Client: The target is the Required for excision 1-B domain containing protein from Neopterygii: MMVPTDSKSLIQRFYHLQSERLETYRLFEEGHEAYLRTGPHYDFDHYRQLVHEITQAFCGISKEVLEIKGRLHHEFDRPDLSEHIEKLQSKEKEKLELTARLQLARQQAQDHPEDEDWQEKIQEIKHEIIKNKEALSEIMQDFKYDSEECD

The starting nanobody, numbered sequentially like the target, is: QVQLVESGGGLVQAGGSLRLSCAASGRTSSLKVMGWFRQAPGKEREFVAAIEWSGDSTYYADSVKGRFTISRDNAKNTVYLQMNSLKPEDTAVYYCAADEEASILAFDRRFYKYWGQGTQVTVSS

Computed backbone of the complex, before any changes:
């Protein structure tokens, strides 16, 4: 893996990592949908392996994003960009927790179709995910604006 | 093989505080996550909090955020749950859980291999 040597290269690597994060969410959701289709005799062993691989992917992305955050602050004197990444990581952690809770609620709703409480829970979590995505979008817009101002 | 032993449960008045401990013994070097679940009478066991053993990542149920704090003492292989501003709805048997792999599904009890026998927490009004 190439180690970036200037701030533009770091910023491009950061955008690439965000793209990898989106792809990882897509794979996580596709795998969970496949898992739900194995019900009522759920193939939990395959789902557990999926969760393990997804966990490793998110951890790897997060470590590298945090490294970029540190280098922008300390090597390139961009604490403004570093602060945006700090806010981003907090909201990405929240998004991951909401995604996991949604997956659990969807299985509960499938297992207990007469229990309307699980359908209500799903809608609450989806609403929180929308609010989270709006916050992420604002953070990324601020980051992009500030990174392009360095001229 | 890992054994988990909870302690610190008891009776406490609403608004009070209590600190639970979970000591791990056996092949504890393989553990990567420990956490707390609770079960009130007639309800399913629900997630409370978890902490990754080698990192600073913590996870909390919405119902306890801001009131409960999970922490660890690596030297003693022990996890603590500090419970503040306790409410009658916190009354439950609290179970310690652990696993050899960290998971983004820390809220899901099915990803925890090891379990303690539980400690009763009763919050009186």
């Amino acid at each position: 893996m190439m180690v970036p040597t200037d701030s533009k290269s770091l910023i491009q690597r950061f955008y690439h990592l965000q793209s990898e994060r989106l792809e990882t969410y897509r794979l996580f959701e596709e795998g969970h949908e496949a898992y739900l289709r194995t019900g009522p005799h759920y193939d939990f062993d395959h789902y557990r392996q999926l969760v393990h691989e997804i966990t490793q992917a998110f951890c790897g992305i997060s470590k590298e994003v945090l490294e970029i955050k540190g280098r922008l602050h300390h090597e390139f004197d961009r604490p403004d960009l570093s602060e945006h990444i700090e806010k981003l990581q907090s909201k990405e952690k929240e998004k991951l927790e909401l995604t996991a809770r949604l997956q659990l609620a969807r299985q509960q709703a499938q297992d207990h179709p007469e229990d309307e409480d699980w359908q209500e829970k799903i809608q609450e979590i989806k609403h929180e995910i929308i609010k989270n995505k709006e916050a992420l979008s604002e953070i990324m817009q601020d980051f992009k604006y500030d990174s392009e101002e360095c001229d | 093989q890992v054994q988990l032993v909870e302690s610190g449960g008891g009776l406490v008045q609403a608004g009070g505080s209590l600190r639970l401990s979970c000591a791990a013994s056996g092949r504890t070097s393989s553990l990567k996550v420990m956490g707390w679940f609770r079960q009130a009478p007639g309800k399913e066991r629900e997630f409370v909090a978890a902490i990754e053993w080698s990192g600073d990542s913590t996870y909390y149920a919405d119902s306890v955020k801001g009131r409960f704090t999970i922490s660890r003492d690596n030297a003693k292989n022990t996890v603590y749950l500090q419970m503040n501003s306790l409410k009658p709805e916190d009354t439950a048997v609290y179970y310690c859980a652990a696993d050899e792999e960290a998971s983004i599904l820390a809220f899901d009890r099915r990803f925890y291999k090891y379990w303690g026998q539980g400690t009763q927490v009763t919050v009186s009004s």

Consultant: All structures and binding effects here are computed, not measured.

Client: The first mutant changes the binder's Trp53 to Val, Gly55 to Leu and Ser57 to Val, all in CDR2. None has a steady target contact beforehand. What happens?

Consultant: The trio is predicted to stabilize the complex and becomes the working design. Leu55 settles against the target's Phe58, Cys59 and Leu96, and Val57 against its Lys93, while Val53 makes no lasting contact. Binder Asp56 gains a salt bridge to that lysine. Covering a hydrophobic patch probably helps, though no substitution can be credited alone.

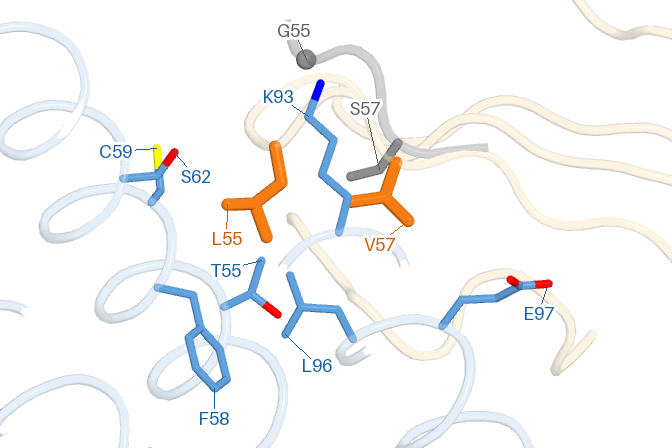
Gly55 to Leu and Ser57 to Val near target Phe58, Cys59, Lys93 and Leu96, with old side chains gray, new ones orange and target residues blue. Each close-up shows one of several predicted models, with close polar atoms joined by dashes; only those that persist from model to model count as bonds in the text.

Client: What about Ala102 to Ser in CDR3? The alanine touches target Thr55, and its backbone hydrogen-bonds to target His52.

Consultant: The score is essentially unchanged, so alanine stays. Serine only grazes those residues, which suggests the original contacts count for little.

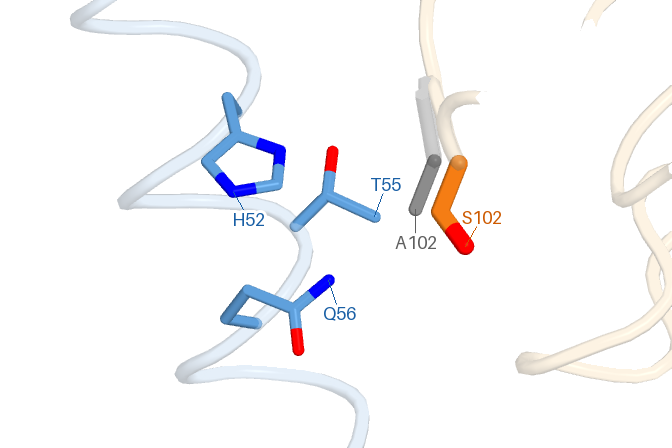
Ala102 to Ser beside target His52, Thr55 and Gln56.

Client: And Leu55 to Asn with Glu101 to Gln? The leucine covers the hydrophobic patch, and the CDR3 glutamate pairs with target Arg48.

Consultant: This mutant underperforms in silico. Asn55 finds no stable partner, neighboring CDR2 contacts disappear, and Gln101 rests against target His52 without a salt bridge. Losing either the nonpolar cover or the charge could be responsible.

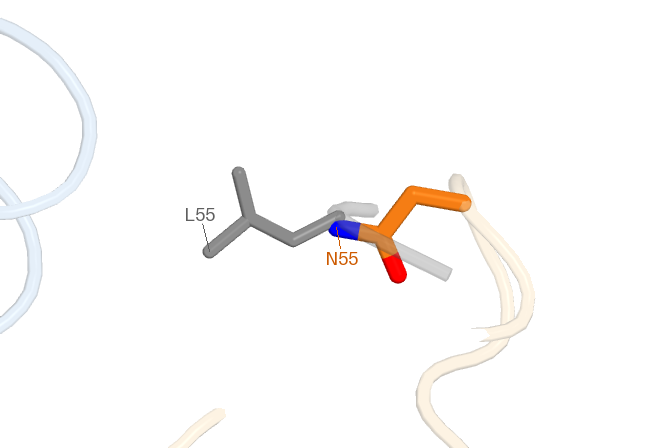
Leu55 to Asn, with the old binder overlaid on the new pose and no target residue near enough to draw.

Client: Ser103, in CDR3, only brushes the target's Val51 and Thr55. How does Ser103 to Glu fare?

Consultant: It is predicted to diminish binding. The glutamate gains no firm contact, while binder Glu101 loses its salt bridge and Ala102 its hydrogen bond. A larger, charged side chain may unsettle this stretch of loop.

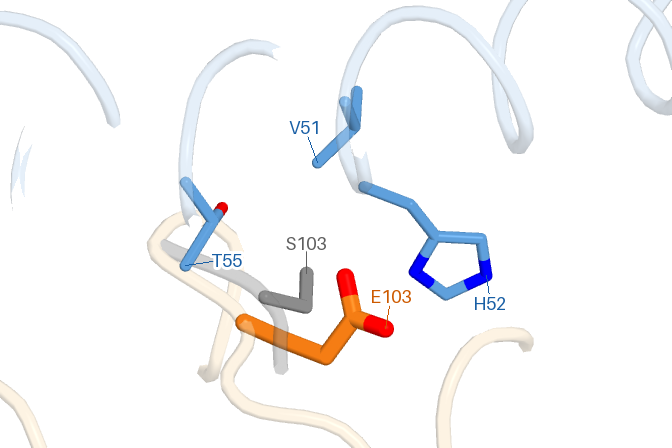
Ser103 to Glu beside target Val51, His52 and Thr55.

Client: Next is Leu55 to Pro with Tyr59 to Thr. The leucine sits on its patch, and the CDR2 tyrosine lies against target Glu97.

Consultant: The pair is inferior by the score. Pro55 leaves the patch, Thr59 scarcely reaches Glu97, and the binder's Asp56 and Val57 release target Lys93. Shorter side chains, or proline's constrained backbone, plausibly loosen CDR2.

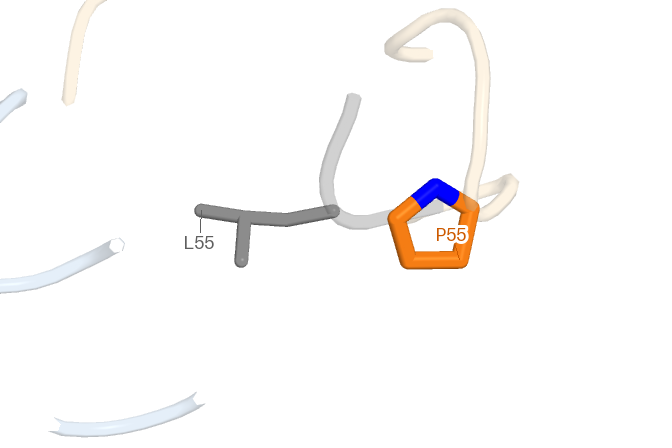
Leu55 to Pro, with the old binder overlaid on the new pose and no target residue within drawing range.

Client: In CDR3, Arg110 hydrogen-bonds to target Tyr35 and leans on target Phe44. What does Arg110 to Phe do?

Consultant: It is predicted to destabilize the complex severely. The ring still meets Phe44, but the hydrogen bond is gone. A wholly nonpolar side chain seems ill suited beside the target's polar Tyr35 and Gln107.

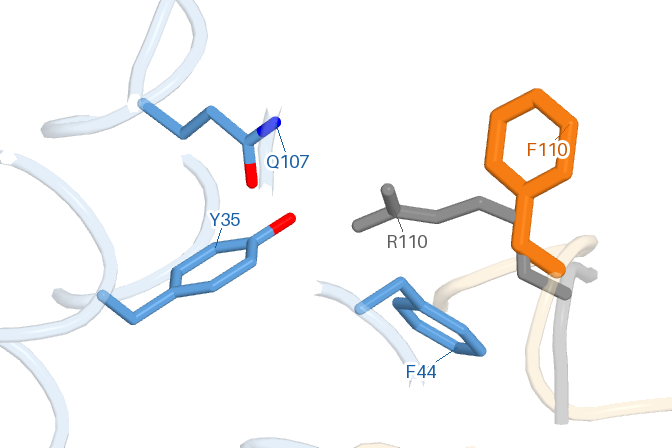
Arg110 to Phe among target Tyr35, Phe44 and Gln107.

Client: Suppose Arg110 to Phe comes with Phe111 to Tyr? Next to that arginine, Phe111 nestles against the target's Phe44, Arg48 and Val51.

Consultant: That underperforms by a wide margin in silico. Both new residues touch Phe44 and make backbone hydrogen bonds with Arg48, but Tyr111 loses Val51. Phe110 alone could account for the drop, so the tyrosine's own effect is unclear.

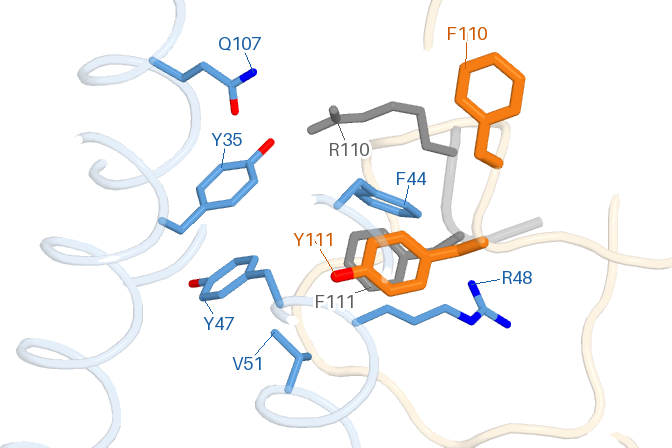
Arg110 to Phe and Phe111 to Tyr near target Tyr35, Phe44, Arg48 and Val51.

Client: How about Tyr59 to Lys with Ile104 to Val? The tyrosine touches target Glu97; the CDR3 isoleucine contacts target Phe28, Thr55 and Phe58, with a backbone hydrogen bond to Thr55.

Consultant: Together they are predicted to diminish binding. Lys59 forms no steady pair with Glu97 despite their opposite charges. Val104 keeps the hydrogen bond but trades Phe58 for target Leu96, and binder Leu55 slips off both. Weaker CDR2 packing is a likely contributor.

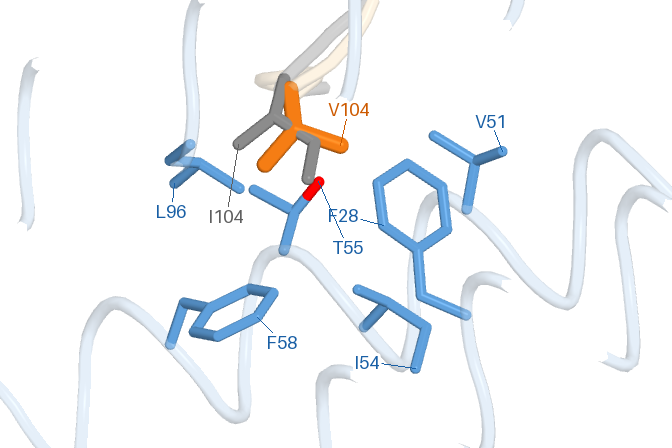
Ile104 to Val near target Phe28, Thr55, Phe58 and Leu96.

Client: And Leu105 to Met? This CDR3 leucine sits among the target's Phe28, Tyr47, Val51 and Ala100.

Consultant: Methionine outperforms it in silico and joins the working design. It retains Val51 and Ala100, while binder Phe111 picks up Tyr47. The contacts don't clearly explain the gain, though a flexible, unbranched chain may fit the space more comfortably.

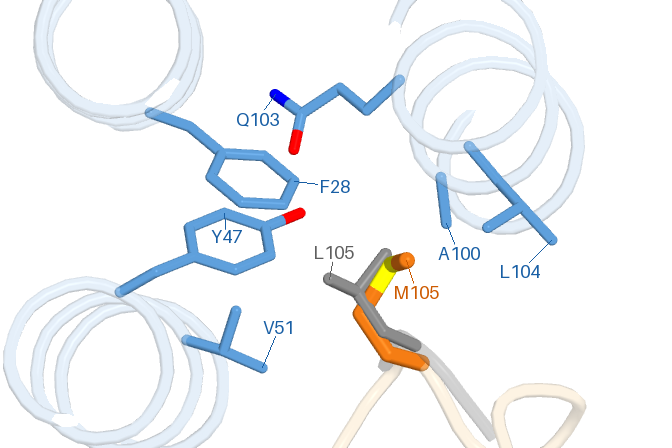
Leu105 to Met among target Phe28, Tyr47, Val51 and Ala100.

Client: What of Phe107 to Trp with Phe111 to Val, both in CDR3? Phe107 lies on target Ala100, Arg101 and Leu104, and Phe111 on target Phe44, Tyr47, Arg48 and Val51.

Consultant: The score hardly moves, and neither is kept. Trp107 holds Ala100 and Leu104, while Val111 has only a backbone hydrogen bond to Arg48. New contacts from binder Val57, Tyr59 and Glu101 may offset the lost packing.

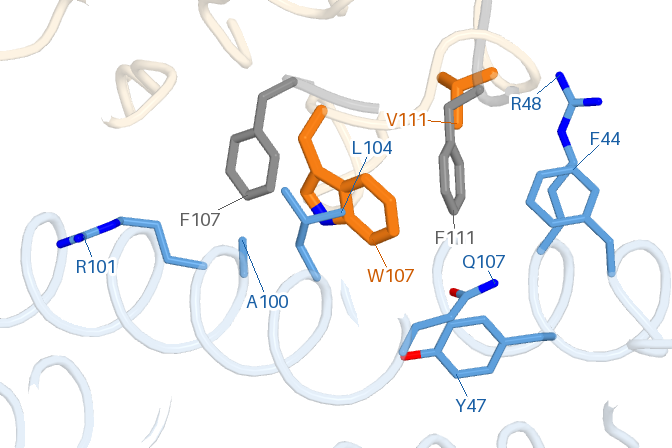
Phe107 to Trp and Phe111 to Val near target Phe44, Arg48, Ala100 and Leu104.

Client: Then Tyr59 to His with Ile104 to Ser? The tyrosine rests on target Glu97, and the isoleucine on target Phe28, Thr55 and Phe58.

Consultant: This combination is predicted to destabilize the complex. His59 hydrogen-bonds to Glu97 and Ser104 to Thr55, but the serine loses both aromatic rings, and binder Leu55 parts from target Phe58 and Cys59. The polar bonds apparently cannot repay the lost hydrophobic contact.

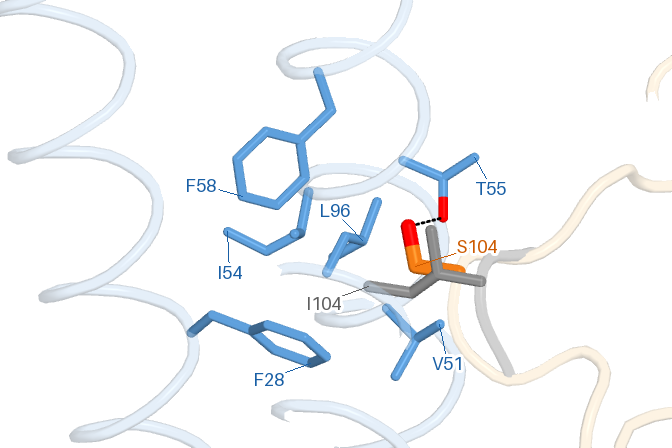
Ile104 to Ser near target Phe28, Thr55, Phe58 and Leu96.

Client: In CDR2, Glu52 just skims target Thr55, while Tyr59 has its Glu97 contact. What about Glu52 to Arg with Tyr59 to Thr?

Consultant: By the score, that mutant is inferior. Arg52 merely grazes target Cys59, Thr59 hardly meets Glu97, and binder Leu55 again loses Phe58 and Cys59. The charge reversal or the missing ring may shift the loop.

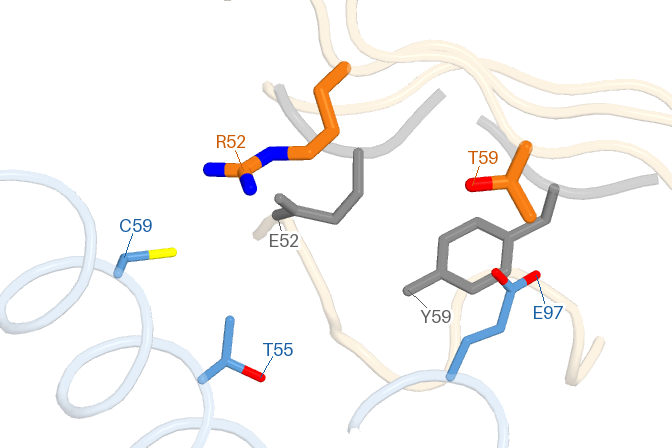
Glu52 to Arg and Tyr59 to Thr near target Thr55, Cys59 and Glu97.

Client: How does Arg110 to Lys compare? The arginine now hydrogen-bonds to the target's Tyr35 and Gln107, besides touching Phe44.

Consultant: Predicted binding stays about level, and arginine remains. Lysine keeps Phe44 but neither hydrogen bond. Those bonds therefore look dispensable, and phenylalanine's penalty more likely reflects its shape or lack of polarity.

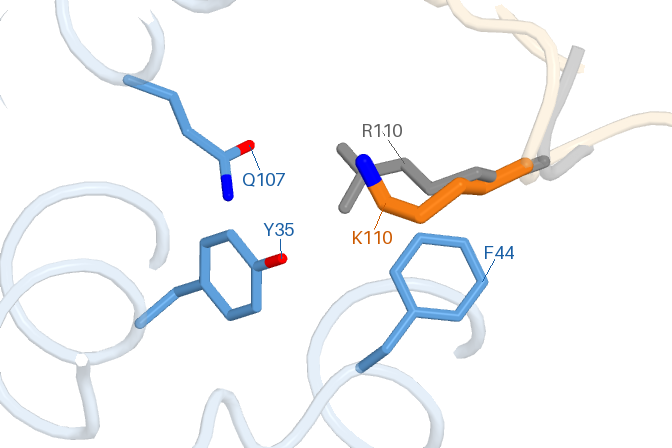
Arg110 to Lys among target Tyr35, Phe44 and Gln107.

Client: And Leu55 to Val with Phe111 to Asp? The leucine spans target Thr55, Phe58, Cys59 and Leu96; the phenylalanine spans target Phe44, Tyr47, Arg48 and Val51.

Consultant: They are predicted to diminish binding sharply, and no reliable pose emerges to show new contacts. Shortening one hydrophobic anchor while putting a charge in place of another may be too much, but their shares cannot be separated.

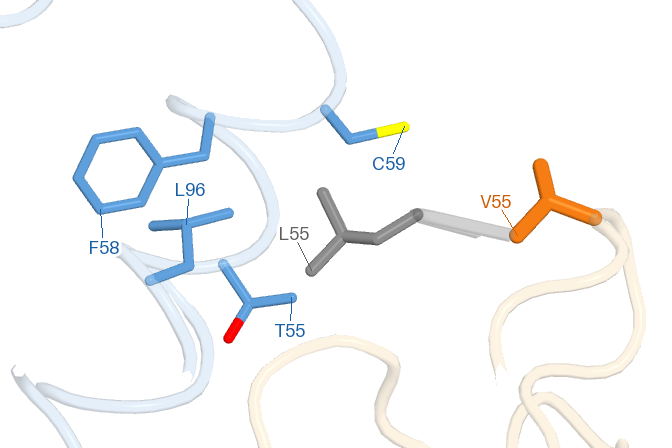
Leu55 to Val, overlaid on the earlier design's pose, near target Thr55, Phe58, Cys59 and Leu96.

Client: What about Ile104 to Val with Arg110 to His? The isoleucine contacts target Phe28, Thr55 and Phe58, and the arginine target Tyr35, Phe44 and Gln107.

Consultant: It is roughly a tie in silico, so the working design stands. Val104 touches Phe28 and target Leu96 and keeps its backbone bond to Thr55; His110 retains only Phe44. Position 110 seems to accept a polar ring. Valine appears tolerable too, pointing toward Lys59 as the liability in their earlier pairing.

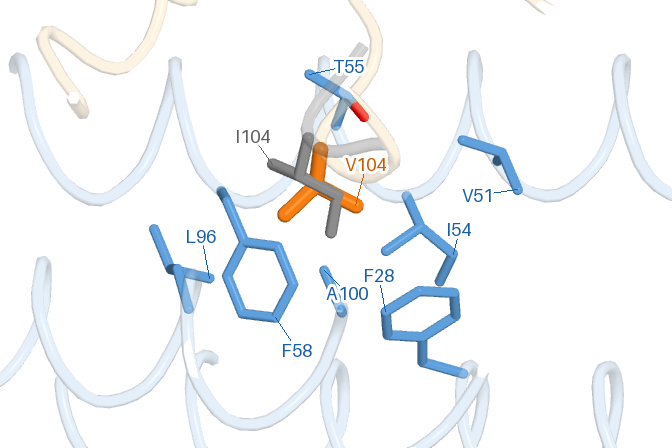
Ile104 to Val near target Phe28, Thr55, Phe58 and Leu96.

Client: Next comes Thr58 to Ile with Phe107 to Leu. The CDR2 threonine has no lasting contact, and the phenylalanine covers target Ala100, Arg101 and Leu104.

Consultant: This mutant is superior by the score and becomes the working design. Leu107 keeps the same partners, Ile58 lightly touches target Glu97, and binder Val57 and Ile104 both gain target Leu96. The loops may seat more snugly, though either substitution could be the cause.

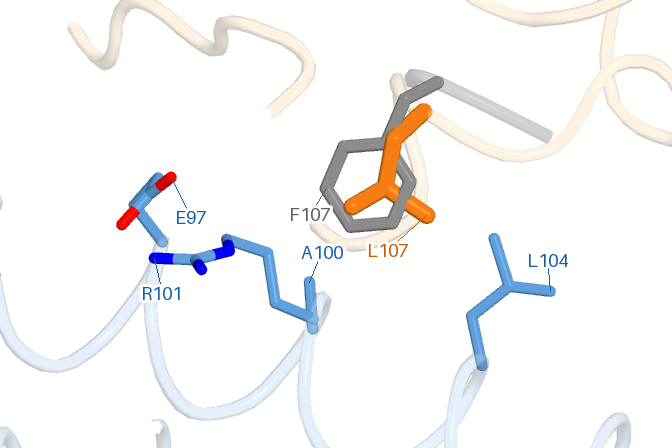
Phe107 to Leu near target Glu97, Ala100, Arg101 and Leu104.

Client: And Leu107 to Trp, replacing the leucine on target Ala100, Arg101 and Leu104?

Consultant: Tryptophan is predicted to destabilize the complex. It keeps Arg101 but leaves Ala100 and Leu104 for target Glu97, and binder Leu55 and Val57 lose target Leu96. Its bulk probably fits poorly in this design, although it was tolerated earlier alongside the small Val111.

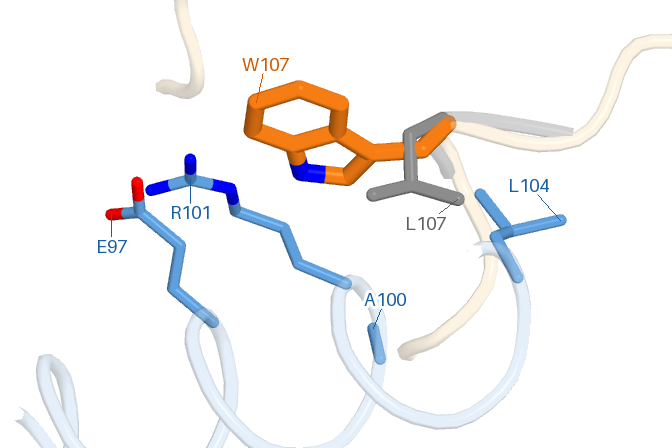
Leu107 to Trp near target Glu97, Ala100, Arg101 and Leu104.

Client: Which design is best overall?

Consultant: The one carrying Val53, Leu55, Val57, Ile58, Met105 and Leu107. It far outperforms the start in silico, with a confidently modelled interface: QVQLVESGGGLVQAGGSLRLSCAASGRTSSLKVMGWFRQAPGKEREFVAAIEVSLDVIYYADSVKGRFTISRDNAKNTVYLQMNSLKPEDTAVYYCAADEEASIMALDRRFYKYWGQGTQVTVSS

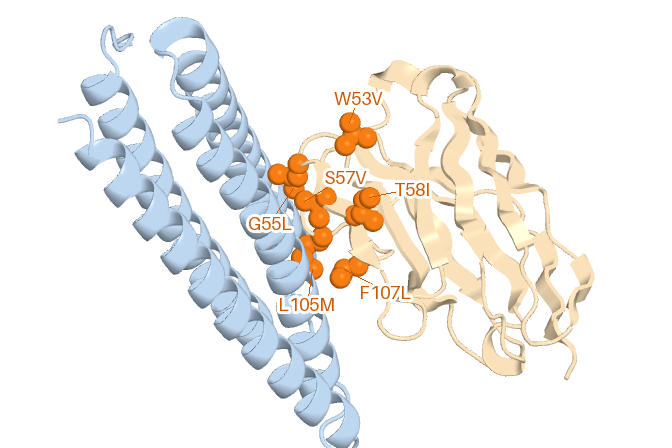
The final complex, with the target pale blue, the binder pale orange and side chains that differ from the start as orange spheres.

Client: So what does this target want from a binder?

Consultant: The predictions favor nonpolar side chains from CDR2 and CDR3 laid across its helices. Binder Leu55, Val57 and Ile104 converge on target Leu96, with Leu55 and Ile104 also covering Phe58. Position 105 prefers methionine to leucine near target Val51 and Ala100, and leucine suits 107, against target Ala100 and Leu104. Phe111 covers the target's Phe44 and Tyr47, though valine passes in one combination.

Around these, the predictions favor binder Tyr59 against target Glu97, and a polar, basic side chain at 110, where arginine, lysine and histidine all appear acceptable. The final model also has salt bridges from binder Asp56 to target Lys93, and from framework Asp62 to target Arg101 and Lys121.

They disfavor phenylalanine at 110, glutamate at 103 and tryptophan in place of Leu107. On evidence from paired substitutions only, they also argue against replacing Leu55 or Tyr59, or putting serine at 104 or aspartate at 111.